Editing a minibinder against a Streptophytina ADF-H domain-containing protein

The target is an ADF-H domain-containing protein from Streptophytina.

Target sequence: MANASTGIGVNDCCKLRFLELKVKKTAPYIIFKIDEAKHEVTVDQIGASGESFEDFAKALPEGECRYAVYDYEFTNADNCKKTKIFFISWCPCTAKVKARMIYAASKERFRRELDGIQLELQATDASELDVELMREKVY

Starting binder sequence: QNSDSSSSSIEADLRFLLAVFQDFIQRIEDKDARESLERFYDRLVEIFEQNDIDDDELDELAEKIYRAMERVERQ

In silico complex, binder last:
């Protein structure tokens, strides 16, 4: 359940809520944060139905790091609606450097716990939280 | 047990950063990159064992670790 003594663990709710998003489409996104006291990633916020990418981007704090998953809906060349799940690493340059280091070092271990991530986006400022960047990766 | 408030907090943060960095290094598949970061980690541990550091030095350390990890991931 918990990780060994050296790394950042993953709270079970992260995998449960991600599975609900992936299978039941319960939310457009989930935002996660590292709980430094418990040395584990936890759920910070779950998006409400109908929220846009802009709503998601506004939910990310300007001076703190987060991880997120975003269920991106698009229409392919055959006019069929598809979705792809992005893993998003929000690591703003205005965040404390200790936090940026910890999030960077913990990213791959956490991402691998979320089975079914299809694409990844790394953002260090608001200009990199751009739906056009997601669109480019799916088309 | 350490009882000073400020020094204990910085020491705890340092131990935490080093533990996270060690976990990151162990996951690197490229042998040359892993060994390079292991040498850096060993030097950091030696410094920590010989010296107390302050919060500015801890931030400076975190920045150096961050840049080292970034260079490996770009390679």
């Amino acid at each position: 359940m918990a990780n060994a003594s050296t790394g950042i663990g993953v709270n079970d709710c992260c995998k449960l809520r991600f599975l609900e998003l992936k299978v039941k489409k319960t939310a457009p996104y989930i935002i996660f944060k590292i709980d430094e006291a418990k040395h584990e990633v936890t759920v910070d916020q779950i998006g409400a139905s109908g929220e846009s990418f802009e709503d998601f981007a506004k939910a990310l704090p300007e001076g703190e790091c987060r991880y997120a998953v975003y269920d991106y809906e698009f229409t392919n060349a055959d006019n069929c609606k598809k979705t792809k799940i992005f893993f998003i690493s929000w690591c703003p340059c205005t965040a404390k450097v200790k936090a940026r280091m910890i999030y960077a070092a913990s990213k791959e271990r956490f991402r691998r716990e979320l089975d079914g991530i299809q694409l990844e986006l790394q953002a260090t400022d608001a200009s990199e939280l751009d739906v056009e960047l997601m669109r480019e990766k799916v088309y | 047990q350490n009882s000073d408030s400020s020094s204990s907090s910085i020491e705890a943060d340092l131990r935490f950063l080093l533990a996270v960095f060690q976990d990151f290094i162990q996951r690197i598949e490229d042998k040359d990159a892993r060994e390079s970061l292991e040498r850096f980690y060993d030097r950091l541990v030696e410094i920590f064992e010989q010296n107390d550091i302050d919060d500015d030095e801890l931030d400076e350390l975190a920045e150096k670790i961050y840049r080292a990890m970034e260079r490996v991931e770009r390679q």

All structures and binding outcomes described here come from computation rather than measurement.

Step 1. The edit D13W replaces an aspartate in the binder's first helix that forms a salt bridge with target K98. By the model, the variant is much less likely to bind than the starting design, which remains the incumbent, the best design so far. W13 lies against target K98 and I102, while binder L17 loses K98 and binder V20 moves off target I8. The new nonpolar contacts probably cannot repay the loss of a charge pair and the disturbance along the helix.

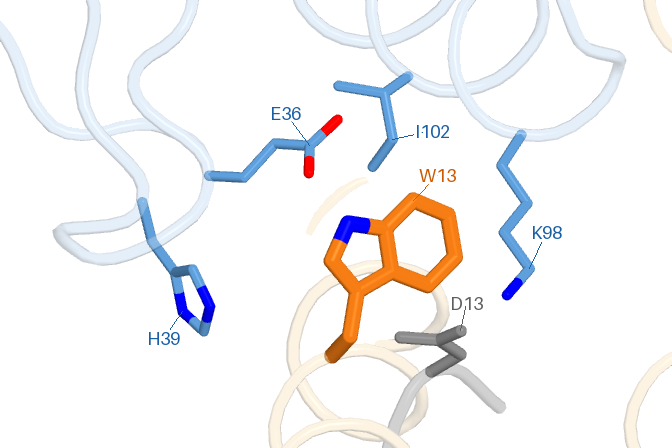
D13W beside target E36, H39, K98 and I102, with the old side chain in gray, the new one in orange and target residues in blue. The close-ups each come from a single predicted structure, whose polar contacts are dashed; the text follows the consensus of the predictions, so the two can differ.

Step 2. D13E lengthens the same aspartate, the partner of target K98, by one methylene group. The model rates this variant more likely to bind, and it becomes the incumbent. E13 forms the same salt bridge, so the gain may come from extra reach and flexibility in meeting the lysine. Glutamate also suits a helix better than aspartate does.

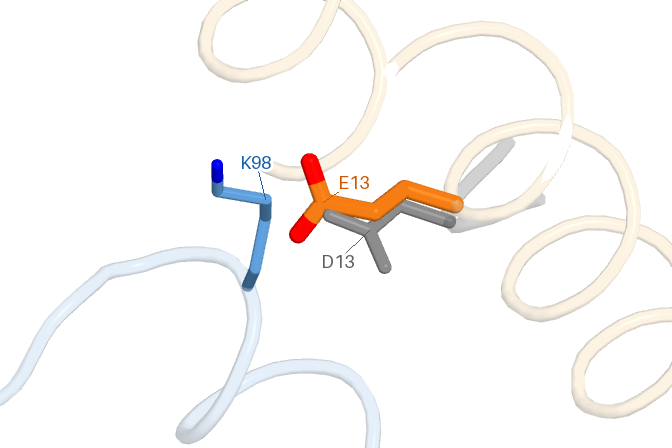
D13E with target K98.

Step 3. D59Y alters the binder's third helix, where D59 rests against target V97 and, in the incumbent, pairs with target K98. The predicted likelihood of binding falls sharply. The model cannot place the variant on the target with confidence, so no new contacts can be described. Trading a small acid for a bulky ring beside a lysine plausibly spoils both charge pairing and fit.

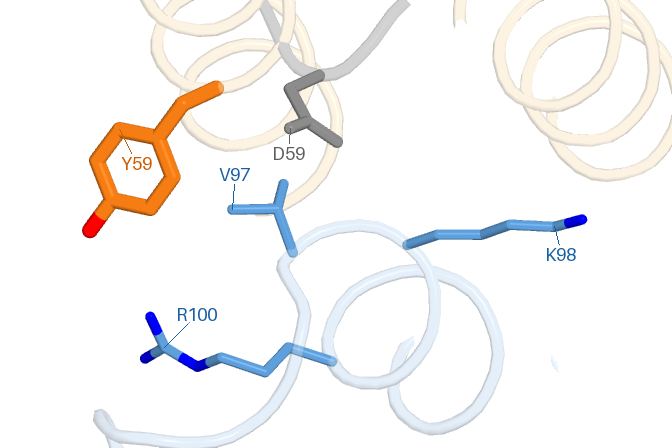
D59Y with target V97, K98 and R100.

Step 4. L58Y enlarges the neighboring leucine, which lies against target K98. This design is far less likely to bind, by the model. Y58 still touches K98, but binder D55 loses its salt bridge to that lysine, and binder L17 slips from target K98 and I102 to M101. The ring seems to crowd a spot where several binder side chains converge on one target residue.

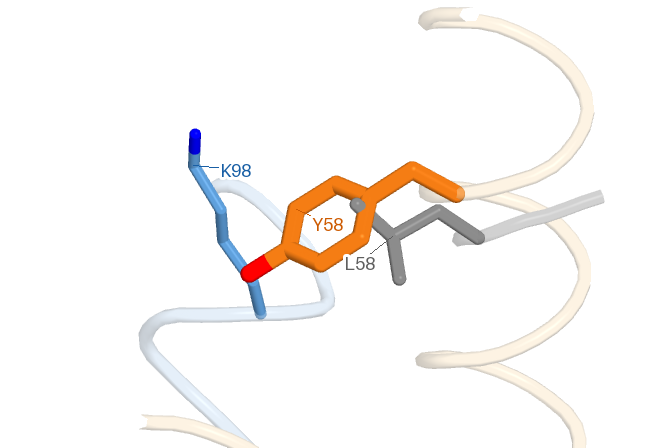
L58Y with target K98.

Step 5. F21L shrinks a first-helix phenylalanine that only grazes target M101. In the model, binding becomes much less likely. L21 makes marginal contact with target A105, and losses appear elsewhere: binder V20 leaves target I8, binder D55 leaves K98 and binder D59 leaves V97. F21 may matter mainly as support between the binder's helices, holding other side chains in position.

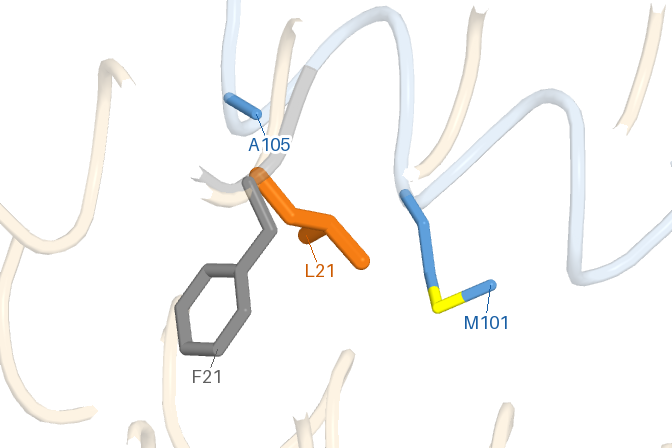
F21L with target M101 and A105.

Step 6. E13S+R15G changes the first-helix glutamate that pairs with target K98 and an arginine with no lasting target contact. The model finds the result far less likely to bind. S13 offers K98 only a hydrogen bond, G15 makes no steady contact, and binder D55 and L58 both lose K98. Serine lacks the charge and reach of glutamate, and glycine tends to destabilize helices, so either edit could be responsible.

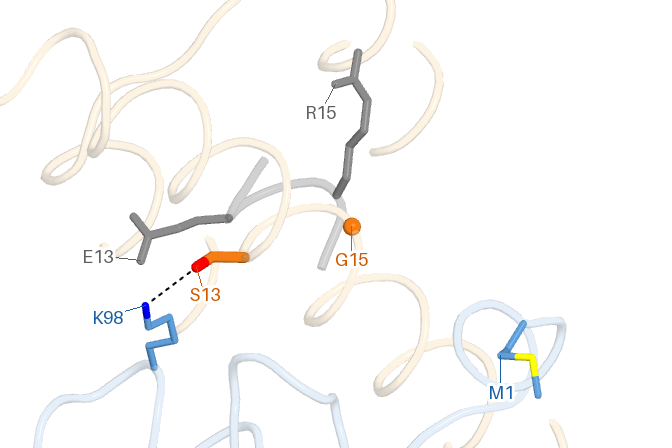
E13S+R15G with target M1 and K98.

Step 7. D55G+E73L removes two acids from the third helix: D55, which bridges to target K98, and E73, which just brushes target A104. The variant is less likely to bind, by the model. G55 has no steady target contact, L73 still only brushes A104, and binder D59 also loses its bridge to K98. Weaker charge pairing around the lysine is a reasonable explanation, although the two edits are not tested apart.

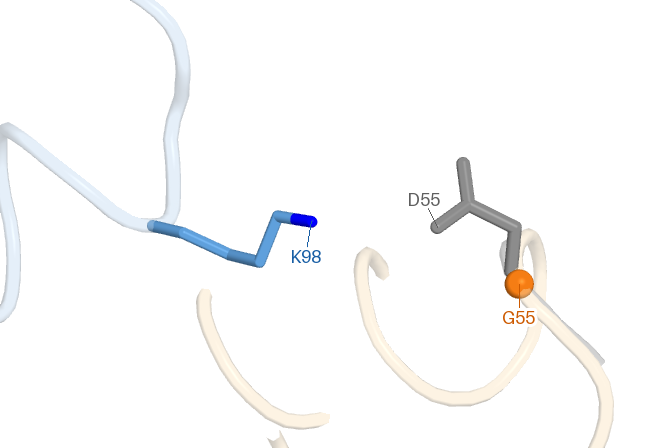
D55G with target K98.

Step 8. E13D+V20L shortens the acid paired with target K98 and enlarges a first-helix valine that contacts target I8. The modelled chance of binding drops steeply. D13 keeps the salt bridge and L20 meets target G7 and I102, but binder D23 loses target G7, F24 loses A105 and D59 loses its bridge to K98. E13D undoes the gain of step 2, and leucine may add to the cost by wedging the helix away from the target.

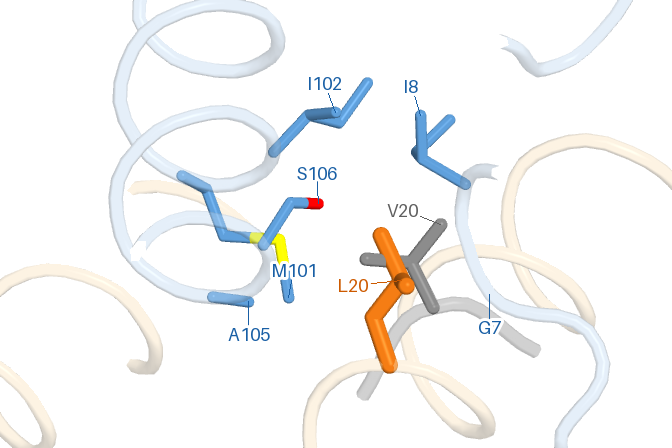
V20L with target G7, I8, M101, I102, A105 and S106.

Step 9. F16M+E49Q replaces a first-helix phenylalanine lying among target I8, E36, H39 and I102, along with a second-helix glutamate that has no steady target contact. By the model, this pair makes binding less likely. M16 reaches the same four residues and Q49 stays out of contact, while binder D23 loses target G7 and binder R27 loses R109. A flexible methionine may fill this site less well than a flat ring, but E49Q could also contribute.

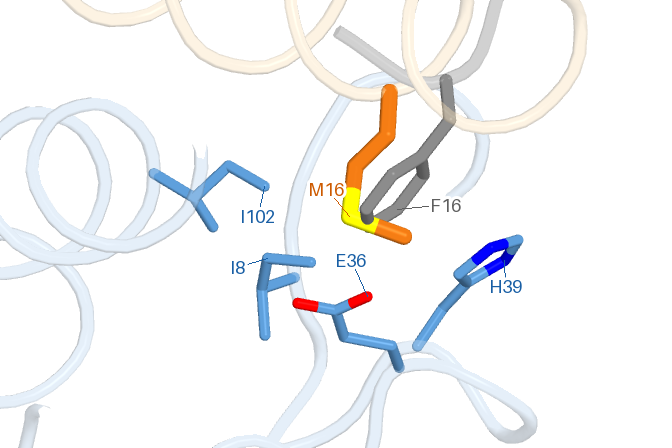
F16M with target I8, E36, H39 and I102.

Step 10. E13D+E73V shortens the partner of target K98 again and replaces the glutamate that grazes target A104. The model makes this design much less likely to bind. D13 retains its bridge and V73 just reaches target K107, but binder D55 and L58 lose K98 and binder D59 loses V97. Besides the known predicted cost of E13D, valine is a poor helix former and may unsettle the third helix.

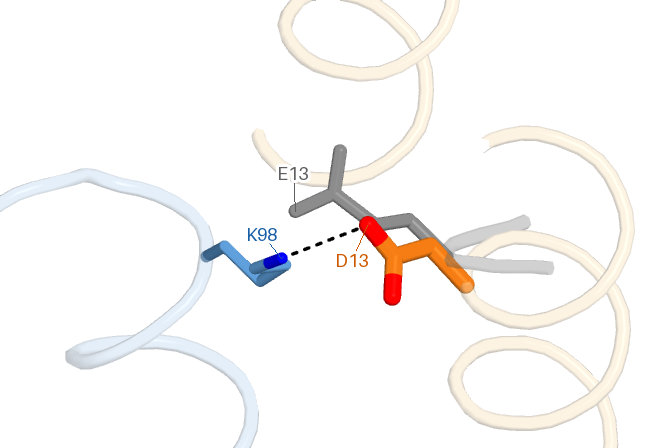
E13D with target K98.

Step 11. F21L+M69F changes the phenylalanine in slight contact with target M101 and a third-helix methionine that covers target M101 and A105. Binding is far less likely, by the model, and no reliable arrangement of the complex emerges. F21L is already costly alone in step 5, so this result says little about M69F, except that a ring at position 69 does not make up for the one removed at 21.

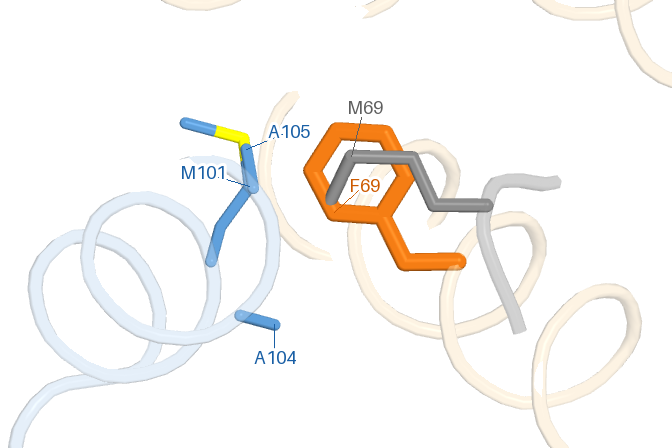
M69F with target M101, A104 and A105.

Step 12. D59W puts tryptophan in place of the aspartate that touches target V97 and pairs with K98. The variant comes out much less likely to bind in the model, which leaves its position on the target uncertain. As with tyrosine in step 3, the likely trouble is a large uncharged ring where a compact acid fits beside the lysine.

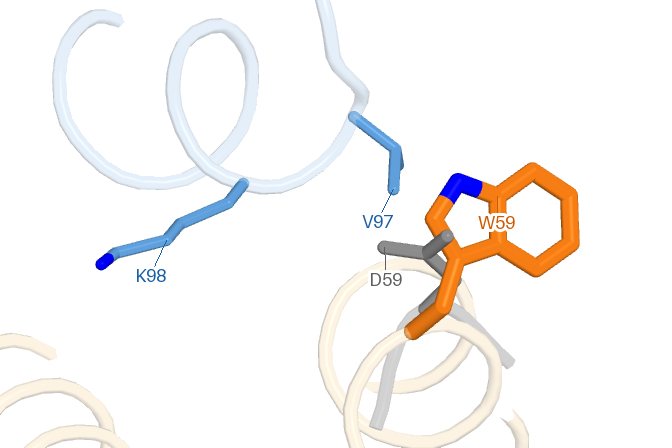
D59W with target V97 and K98.

Step 13. L18P+F21D replaces two first-helix residues: L18, which has no steady target contact, and F21, which grazes target M101. The predicted chance of binding is far lower, and the model gives no dependable complex. Proline interrupts a helix's backbone hydrogen bonds, while aspartate brings charge to a position that probably needs nonpolar bulk. Either could disrupt the binder's fold.

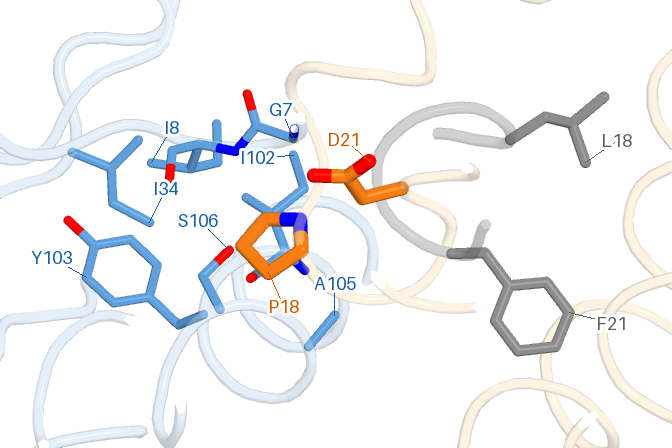
L18P+F21D, overlaid on the earlier design's pose, with target G7, I8, I34, I102, Y103, A105 and S106.

Step 14. E49V changes only the second-helix glutamate, which makes no steady contact with the target. By the model, the variant is far less likely to bind. V49 also stays out of contact, yet binder V20 loses target I8, R27 loses R109 and Y66 loses M101. Local contacts do not explain this. The glutamate may help the binder keep its shape, which would also fit the decline with E49Q in step 9.

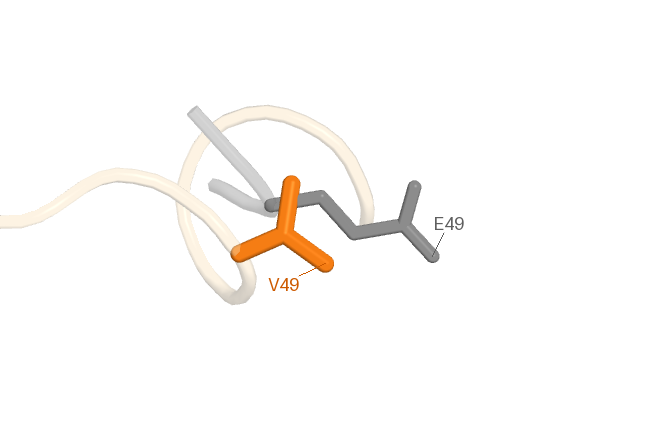
E49V, with the old binder overlaid on the new pose and no target residue near enough to draw.

Step 15. F16L+D59E alters the ring among target I8, E36, H39 and I102, together with the acid next to target V97 and K98. The model judges binding much less likely. L16 keeps only H39 and I102, and E59 keeps V97 but not the bridge to K98. Binder E73 gains a salt bridge to target K107. Both edited positions give up contacts, so either may account for the drop, and the longer acid that helps at position 13 shows no such benefit here.

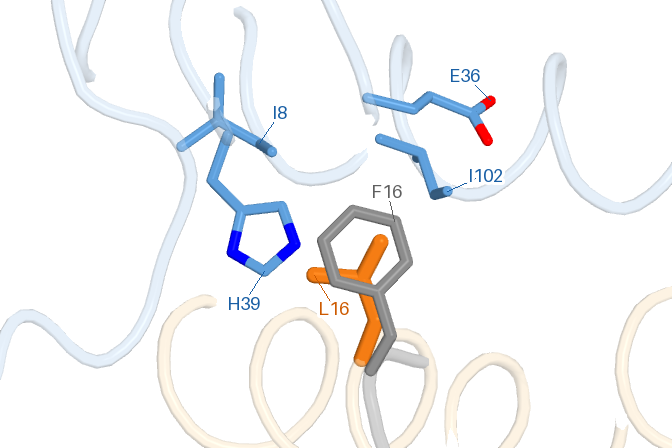
F16L with target I8, E36, H39 and I102.

Step 16. S8A+F48L changes a first-helix serine and a second-helix phenylalanine, neither in steady contact with the target. This variant is more likely to bind, by the model, and becomes the incumbent. A8 and L48 also stay out of contact. Binder F16 gains target I34, while binder V20 loses I8 and A62 loses K98. Binder E13 now rests against K98 without a salt bridge and lies near the like charge of target E36. These mixed changes do not explain the gain. Alanine may steady the first helix, or leucine may adjust the binder's internal packing, but neither edit is tested alone.

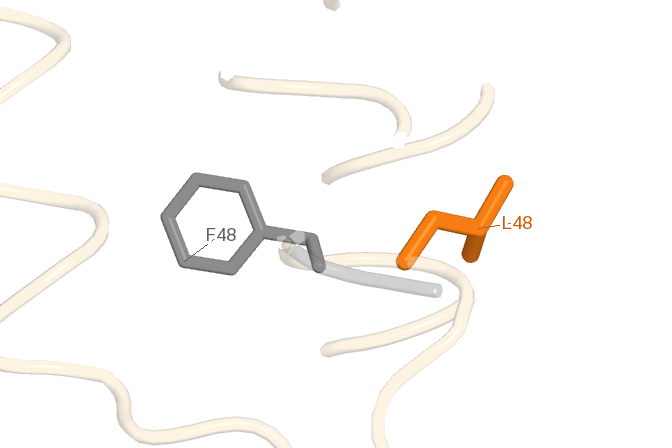
F48L, with the old binder overlaid on the new pose and no target residue near enough to draw.

The best design overall is that of step 16, carrying S8A+D13E+F48L relative to the start. It is more likely to bind than the starting design, by the model, and its interface is predicted with confidence.

Final binder sequence: QNSDSSSASIEAELRFLLAVFQDFIQRIEDKDARESLERFYDRLVEILEQNDIDDDELDELAEKIYRAMERVERQ

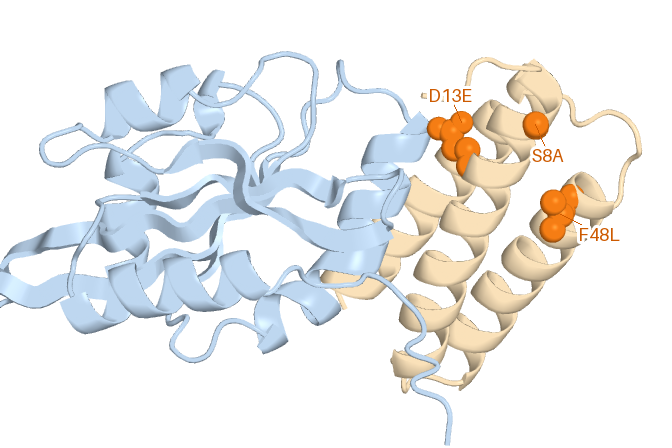
The whole final complex, with the target in pale blue, the binder in pale orange and side chains that differ from the start as orange spheres.

For this target, the predictions favor a binder that lays its first and third helices against the target helix bearing V97, K98, M101, I102 and A105. Around target K98, they favor aspartates at binder positions 55 and 59 for salt bridges, with leucines at 17 and 58 along the lysine's carbon chain. Position 13 does best with glutamate, although its salt bridge is absent from the final model.

The nonpolar surface appears to call for phenylalanine at binder position 16, reaching target I8, I34, E36, H39 and I102, and another at 21, beside M101. Binder L17, V20, F24, I65 and M69 cover the patch formed by target M101, I102 and A105, while binder Y66 meets C91, R100 and A104. At the edge, binder E63 pairs with target R100 and E73 with K107. Several of these residues are never edited, so their roles rest on modelled contacts alone.

The predictions disfavor large rings at binder positions 13, 58 and 59, a smaller side chain at 21, and valine at 49. With less certainty, since the edits come in pairs, they also argue against replacing F16, enlarging V20, or putting glycine or proline into the helices. Away from the interface, they favor keeping E49 and taking A8 and L48 together.